# A minibinder against the TP_0326 POTRA domain

Our target is the POTRA domain of TP_0326, a putative outer membrane protein assembly factor from Treponema pallidum.

Target sequence: SHVEHIIIKGTKNTKDEVILREMLLKPGDVFSKSKFTDSLRNLFNLRYFSSLVPDVRPGSEQDLVDIILNVEEQ

Starting binder: NEAELERRMLKHIKENGSPKDVPELFEAIEAVANRTAREQGLSEAQFVRTLILKIKVGMRIYFRILAAANQ

Predicted starting complex, target first:
């Protein structure tokens, strides 16, 4: 599977760019369990969020997935 | 699954005080998810679903522990 979109929800003051630059997966990349896990670790280590709950959902086509990042800022 | 995560978080708290922030929570969640993957022989897709579920459960446990600590 390949990453189609990375969707960030719940931010108010944190720009998407701050989150996206910590991701080891970008749109177009082959989805990798290890890159997904490492990306989450990077985000948790920022200490900007009181809560971070990811999801992986089917994209617009069968071989595509969307990564959803539900966050709450501190 | 939830009981195991709670036991690891409580062990961490006993050894170090309360979890200080969310990175320590993720470390515990990842350890539980990795153990589950090893014990059950999970595929990569199964691991991702397991990790997501344990993050959800871990967040709930974390906030419950924080609420109790503030009493």
């Amino acid at each position: 599977s390949h990453v189609e979109h990375i969707i960030i929800k719940g931010t108010k003051n944190t720009k998407d760019e701050v989150i996206l630059r910590e991701m080891l997966l970008k749109p177009g990349d082959v989805f990798s369990k290890s890159k997904f896990t490492d990306s989450l670790r990077n985000l948790f280590n920022l200490r900007y969020f009181s809560s971070l709950v990811p999801d992986v959902r089917p994209g617009s086509e069968q071989d595509l997935v969307d990564i959803i990042l539900n966050v709450e800022e501190q | 699954n939830e009981a195991e995560l709670e036991r690891r978080m409580l062990k961490h708290i006993k050894e170090n005080g309360s979890p200080k922030d969310v990175p320590e929570l993720f470390e515990a969640i990842e350890a539980v998810a990795n153990r589950t993957a090893r014990e059950q022989g999970l595929s990569e897709a199964q691991f991702v679903r397991t990790l997501i579920l344990k993050i959800k459960v871990g967040m709930r446990i974390y906030f419950r522990i924080l609420a109790a600590a503030n009493q």

Every structure and binding outcome here is computed, with no laboratory measurement behind it.

## The surface around target Pro54 and Phe44

We begin with p.Val48Glu and p.Ile55Val, both in the binder's third helix. Val48 rests against target Phe31, Lys33, Phe36 and Val56, and Ile55 against target Val53 and Pro54. This design is predicted to bind far more weakly, so the start remains our working design. No reliable pose emerges, perhaps because a charge is costly to bury in such greasy surroundings.

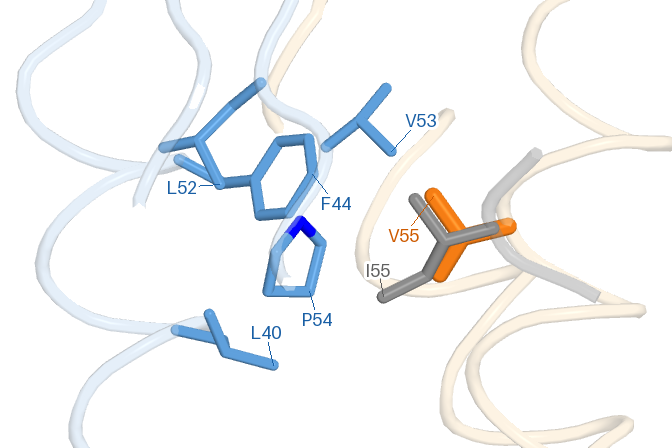
Here p.Ile55Val is overlaid on the earlier pose, with the old side chain gray, the new one orange, and target residues including Val53 and Pro54 blue. Here and below, any dashes link polar atoms that lie close in one sampled model; a bond that most other predictions lack is treated as absent in the text.

In the second helix, we try p.Val22Met and p.Glu30Met. Val22 touches target Phe44, while Glu30 meets target Thr37 and forms a salt bridge with target Arg41. The pair is predicted to bind far more tightly, and this becomes the working design. The methionines keep the Phe44 and Thr37 contacts, and binder Glu27 takes over the salt bridge. Binder Met59 gains target Leu52, though binder Leu51 loses its contacts. Flexible, nonpolar side chains may fit better here, but we cannot divide the credit.

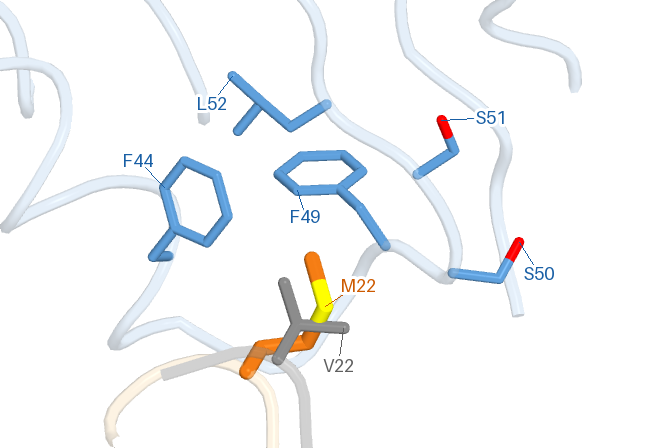
We see p.Val22Met beside target Phe44, Ser50 and Ser51.

Next come p.Met22Trp and p.Phe47Glu, where the old residues touch target Phe44 and Lys33, respectively. Predicted binding is much weaker, and we keep neither. Trp22 adds target Ser50, and Glu47 pairs with the charge of target Lys33. Those gains do not explain the loss, although tryptophan's bulk may be awkward.

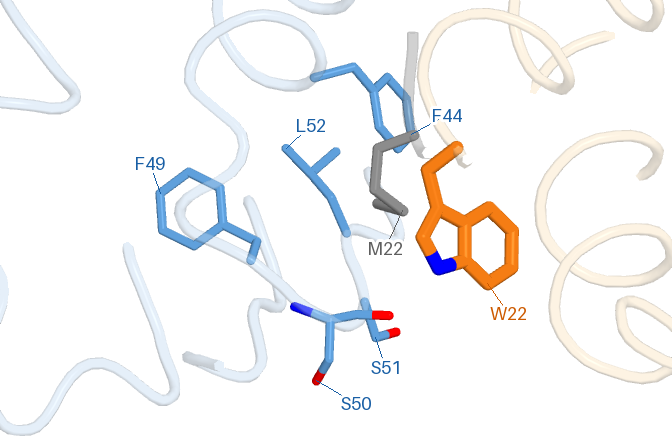
The substitution p.Met22Trp appears with target Phe44 and Ser50.

## The strand from target Ser50 to Val56

Now take p.Glu44Arg and p.Met59Gly. Binder Glu44 lies against target Lys33, and Met59 spans target Phe44, Ser51 and Leu52. The result is predicted to bind far more weakly and is set aside. Its placement is uncertain, but arginine could repel the lysine, while glycine removes a side chain and tends to loosen helices.

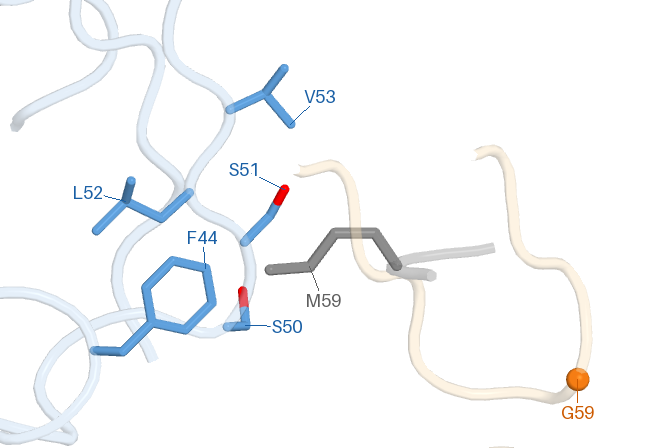
Laid onto the earlier pose, p.Met59Gly faces target Phe44, Ser51 and Leu52.

We combine p.Glu27Asp, p.Lys56Arg and p.Met59Val. Glu27 pairs with target Arg41, Lys56 touches target Val53, and Met59 reaches from the strand to target Phe44. This design is predicted to bind more weakly, so we leave it. Asp27 and Arg56 keep those partners, but Val59 touches only target Ser51 and Val53. Its shorter reach is a plausible cause.

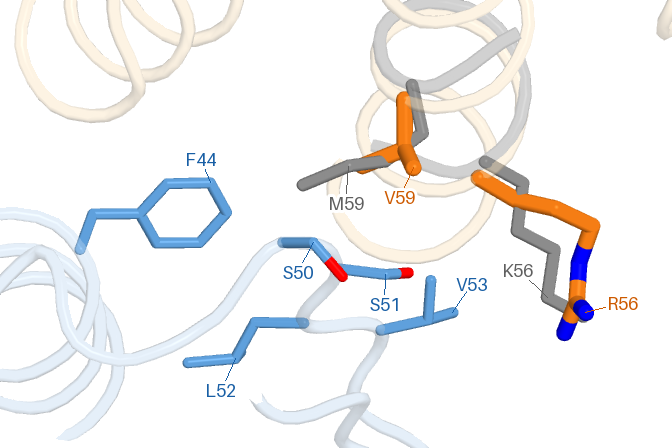
Target Phe44, Ser51 and Val53 accompany p.Met59Val and p.Lys56Arg.

Consider p.Met22Leu, p.Phe26Met and p.Phe63Tyr. Met22 touches target Phe44, Phe26 covers target Leu40, Arg41 and Phe44, and Phe63 lies on target Ser50 and Ser51. The prediction is much weaker binding, and the working design stands. Leu22 trades target Phe44 for Ser50, and Met26 misses target Arg41. Tyr63 hydrogen-bonds to the backbone of target Ser50, apparently too little to repay the lost packing.

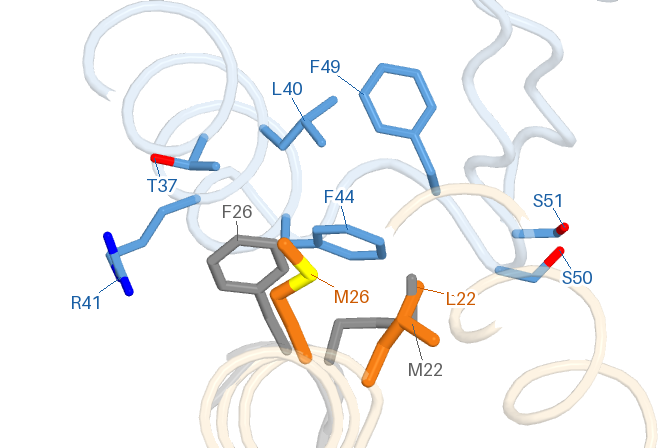
Here are p.Phe26Met and p.Met22Leu with target Leu40, Arg41, Phe44 and Ser50.

We try p.Met22Leu again, with p.Phe47Trp and p.Ile52Phe. Met22 and Phe47 meet target Phe44 and Lys33, while Ile52 lies along target Pro54, Asp55 and Val56. This too is predicted to bind far more weakly and is dropped. Leu22 holds target Phe44 this time and Trp47 adds target Thr37, but Phe52 retains only target Asp55. A rigid ring may follow the strand less well than isoleucine.

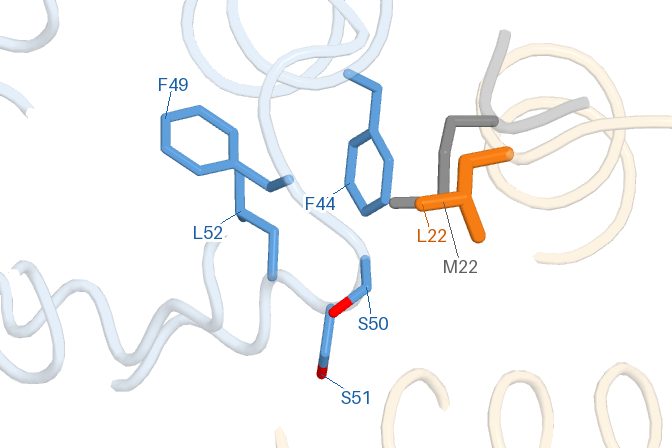
This view shows p.Met22Leu near target Phe44 and Ser50.

Our next design carries p.Met30Val, p.Ile52Ala and p.Ile55Met. Met30 touches target Thr37, and both isoleucines touch target Pro54. Predicted binding weakens sharply, so none stays. Val30 keeps its partner and Met55 adds target Phe44 and Leu52, but Ala52 gives up target Asp55 and Val56. Alanine may be too small to cover that stretch.

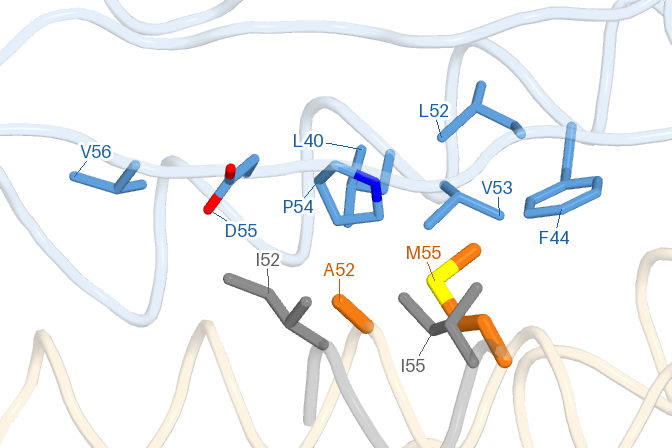
We see p.Ile55Met and p.Ile52Ala along target Leu52 through Val56.

Now p.Phe26Val joins p.Met59Val. Both old residues touch target Phe44, with Phe26 extending along the target's helix and Met59 onto its strand. The design is predicted to bind far more weakly, and we discard it. The pose shifts, Val26 keeps only target Phe44, and Val59 has no lasting contact. Both valines probably fall short of filling the space.

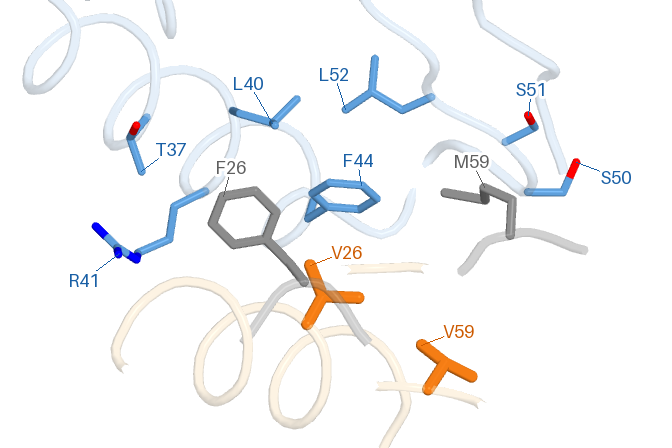
Target Leu40, Phe44 and Leu52 are drawn with p.Phe26Val and p.Met59Val.

Along the third helix we make p.Ile52Tyr, p.Ile55Tyr and p.Phe63Gln. The isoleucines share target Pro54, and Phe63 covers target Ser50 and Ser51. Much weaker binding is predicted, leaving the working design unchanged. There is no dependable pose to inspect, though neighboring tyrosines could crowd the strand.

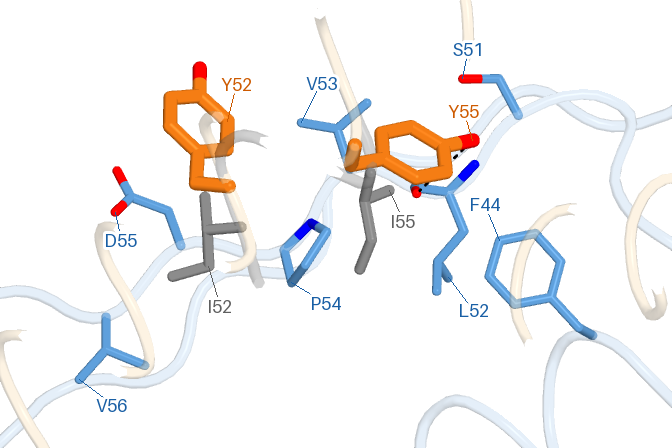
Here p.Ile55Tyr and p.Ile52Tyr appear by target Val53, Pro54 and Asp55.

## The helical face from target Lys33 to Arg47

With p.Phe26Ser and p.Glu44Gln, we change the ring on target Leu40, Arg41 and Phe44 and the acid beside target Lys33. This design is predicted to bind far more weakly and goes no further. It cannot be placed with confidence; losing the ring's nonpolar surface is a likely contributor.

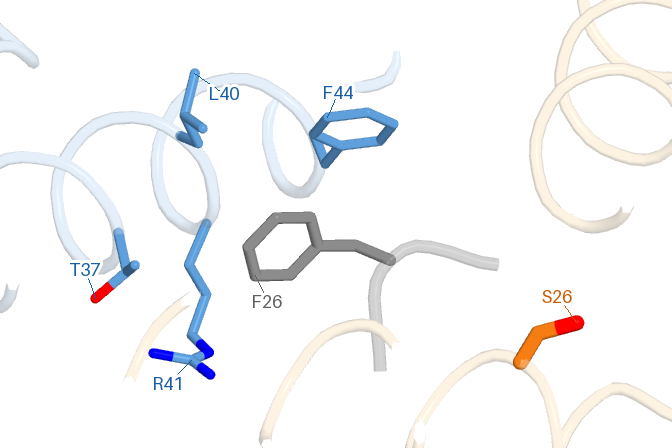
The earlier pose places p.Phe26Ser near target Leu40, Arg41 and Phe44.

Next, p.Met22Val comes with p.Glu44Trp and p.Phe47Tyr. Met22 touches target Phe44, and the other two touch target Lys33. We get much weaker predicted binding and keep none. Val22 retains its partner, Trp44 moves to target Phe31, and Tyr47 adds target Thr37. Binder Met59 loses target Leu52, which may matter, as may removing the acid near the lysine.

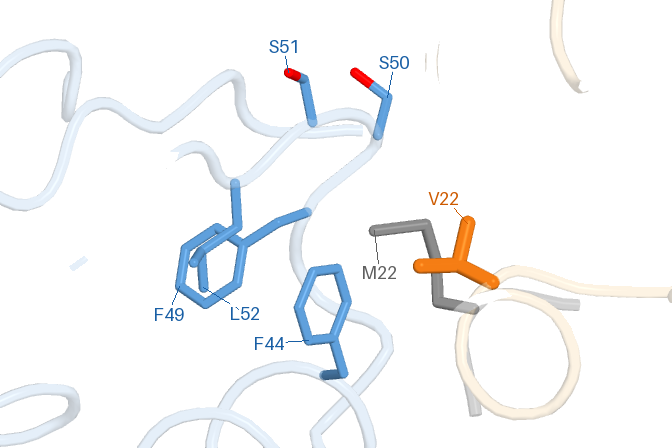
This is p.Met22Val beside target Phe44 and Leu52.

Take p.Asp21Gln, p.Met22Phe and p.Val48Ile. Asp21, in a binder loop, forms a salt bridge with target Arg47; Met22 meets target Phe44; and Val48 sits among target Phe31, Lys33 and Phe36. Together they are predicted to bind far more weakly, so we move on without them. Phe22 and Ile48 both broaden their contacts, but Gln21 offers only a hydrogen bond. The lost charge pair may outweigh the added packing.

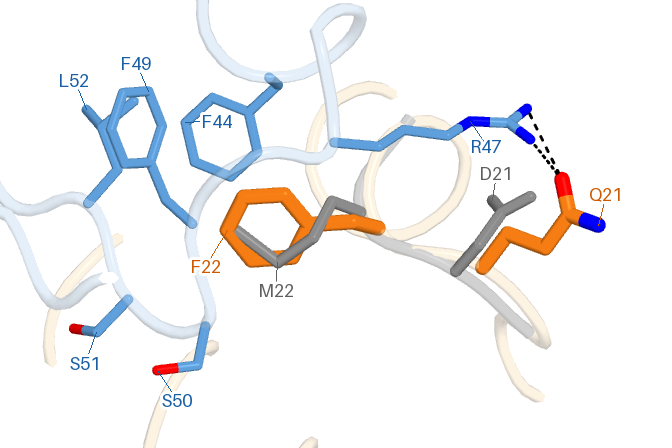
Target Phe44, Arg47 and Ser50 appear with p.Met22Phe and p.Asp21Gln.

Then we have p.Glu27His, p.Phe47Tyr and p.Met59Trp. Glu27 pairs with target Arg41, Phe47 leans on target Lys33, and Met59 covers target Phe44, Ser51 and Leu52. Binding is predicted to be far weaker, and the working design holds. Without a trustworthy pose, we can only suspect a lost salt bridge and an oversized tryptophan.

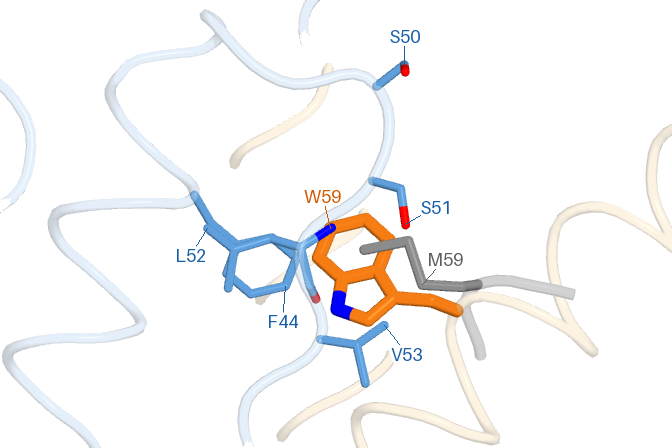
Overlaid on the earlier pose, p.Met59Trp lies near target Phe44, Ser51 and Leu52.

What about p.Phe26Tyr with p.Phe47Ile? Phe26 lies over target Leu40, Arg41 and Phe44, and Phe47 against target Lys33. The pair is predicted to bind much more weakly and is not kept. No clear binding arrangement emerges. The added hydroxyl may be hard to accommodate, but the isoleucine could also be responsible.

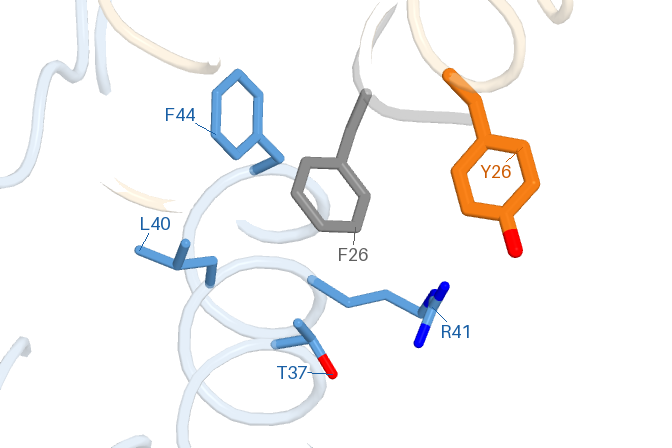
We see p.Phe26Tyr in the earlier pose, with target Leu40, Arg41 and Phe44.

We turn to p.Phe26Leu, p.Glu27Asn and p.Ile55Val. Phe26 and Glu27 share target Arg41, and Ile55 touches target Pro54. Predicted to bind far more weakly, this design is also dropped. The binder shifts: Leu26 keeps only target Phe44, Asn27 hydrogen-bonds to target Asn45, and Val55 has no stable partner. The smaller side chains seem unable to hold the earlier alignment.

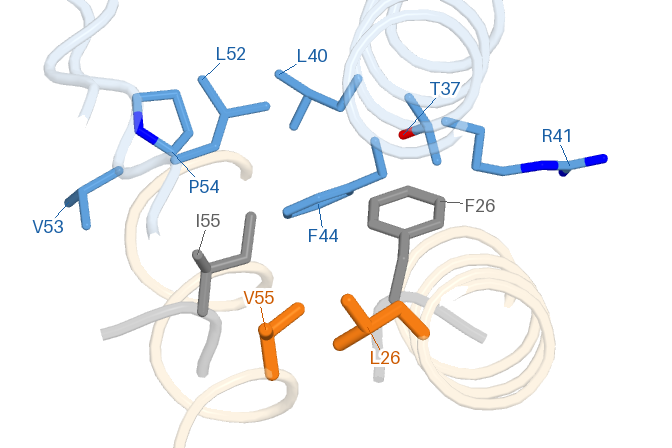
Here p.Phe26Leu and p.Ile55Val are drawn with target Arg41, Phe44 and Pro54.

## The two ends of the interface and the groove between

Now come p.Ser18Pro, p.Thr50Lys and p.Phe63Lys. Binder Ser18, in a loop, and Thr50, in the third helix, make no consistent target contact; Phe63 lies on target Ser50 and Ser51. This design is predicted to bind more tightly, and all three substitutions enter the working design. Lys63 forms a salt bridge with target Glu72, and binder Met59 adds target Val53. The charge pair is a plausible reason, although Pro18 and Lys50, still without steady partners, could help indirectly.

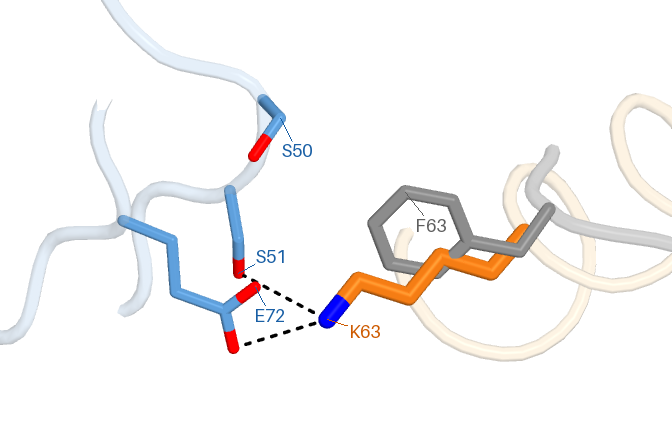
Target Ser50, Ser51 and Glu72 are shown with p.Phe63Lys.

From there we make p.Asp21Tyr and p.Glu44Trp, replacing the acid paired with target Arg47 and the one beside target Lys33. Predicted binding is far weaker, so both acids stay. Tyr21 rests on the arginine without a salt bridge, and Trp44 touches target Phe31 and Lys33. These positive target sites may prefer opposite charges to aromatic rings.

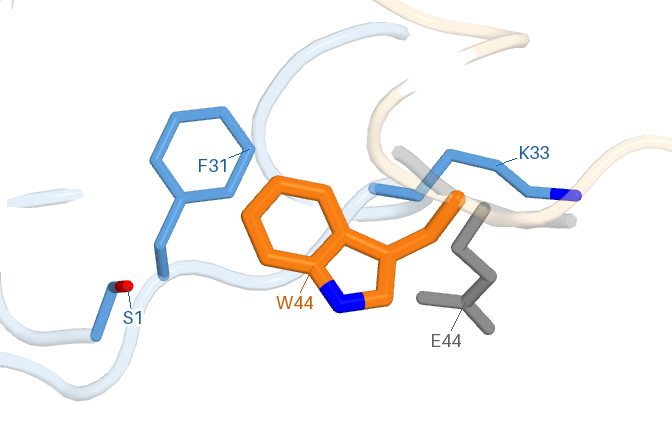
This view shows p.Glu44Trp near target Phe31 and Lys33.

Consider p.Pro23Gln, p.Phe26Tyr and p.Met59Val. Pro23 touches target Asn45 and Arg47, while Phe26 and Met59 flank target Phe44. The design is predicted to bind far more weakly and is set aside. Gln23 hydrogen-bonds to target Asn45, and Tyr26 to the backbone of target Leu52. However, Tyr26 leaves target Leu40 and Arg41, Val59 keeps only target Val53, and binder Asp21 loses its salt bridge. The new hydrogen bonds probably cannot compensate.

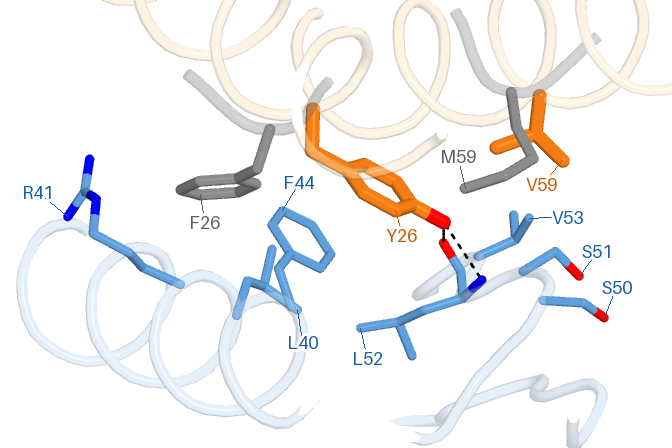
We see p.Phe26Tyr and p.Met59Val with target Phe44, Leu52 and Val53.

## The whole interface

The best design carries p.Ser18Pro, p.Val22Met, p.Glu30Met, p.Thr50Lys and p.Phe63Lys. It is predicted to bind far more tightly than the start, with a confidently modelled interface.

Final binder: NEAELERRMLKHIKENGPPKDMPELFEAIMAVANRTAREQGLSEAQFVRKLILKIKVGMRIYKRILAAANQ

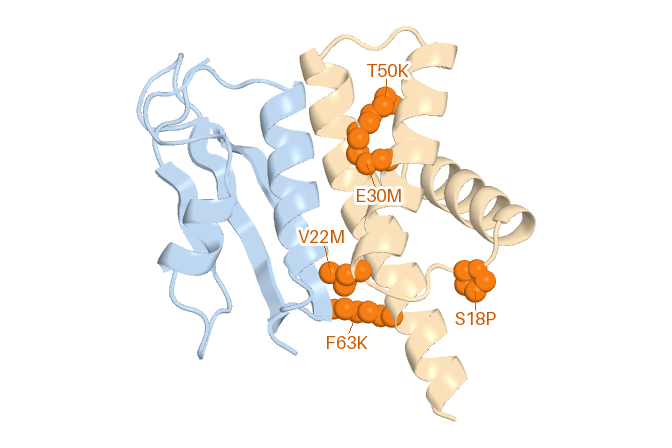
The final complex shows the target in pale blue and the binder in pale orange, with side chains that differ from the start as orange spheres.

So what does this target want? Our substitutions always come in groups, so each preference is an inference. The predictions favor a nonpolar center around target Phe44, built from binder Phe26 and the flexible Met22 and Met59, with Met30 nearby on target Thr37. They also favor branched, nonpolar side chains at binder positions 48, 52 and 55, covering target Phe36 and the strand around Pro54, with binder Phe47 against target Lys33.

Around that center, they favor complementary charges: binder Asp21, Glu27 and Lys63 paired with target Arg47, Arg41 and Glu72, respectively, and binder Glu44 near target Lys33. They weigh against removing those acids, shrinking Phe26 or giving it a hydroxyl, shortening Met59, putting a charge at binder position 48, or placing large rings at binder positions 22, 52, 55 and 59.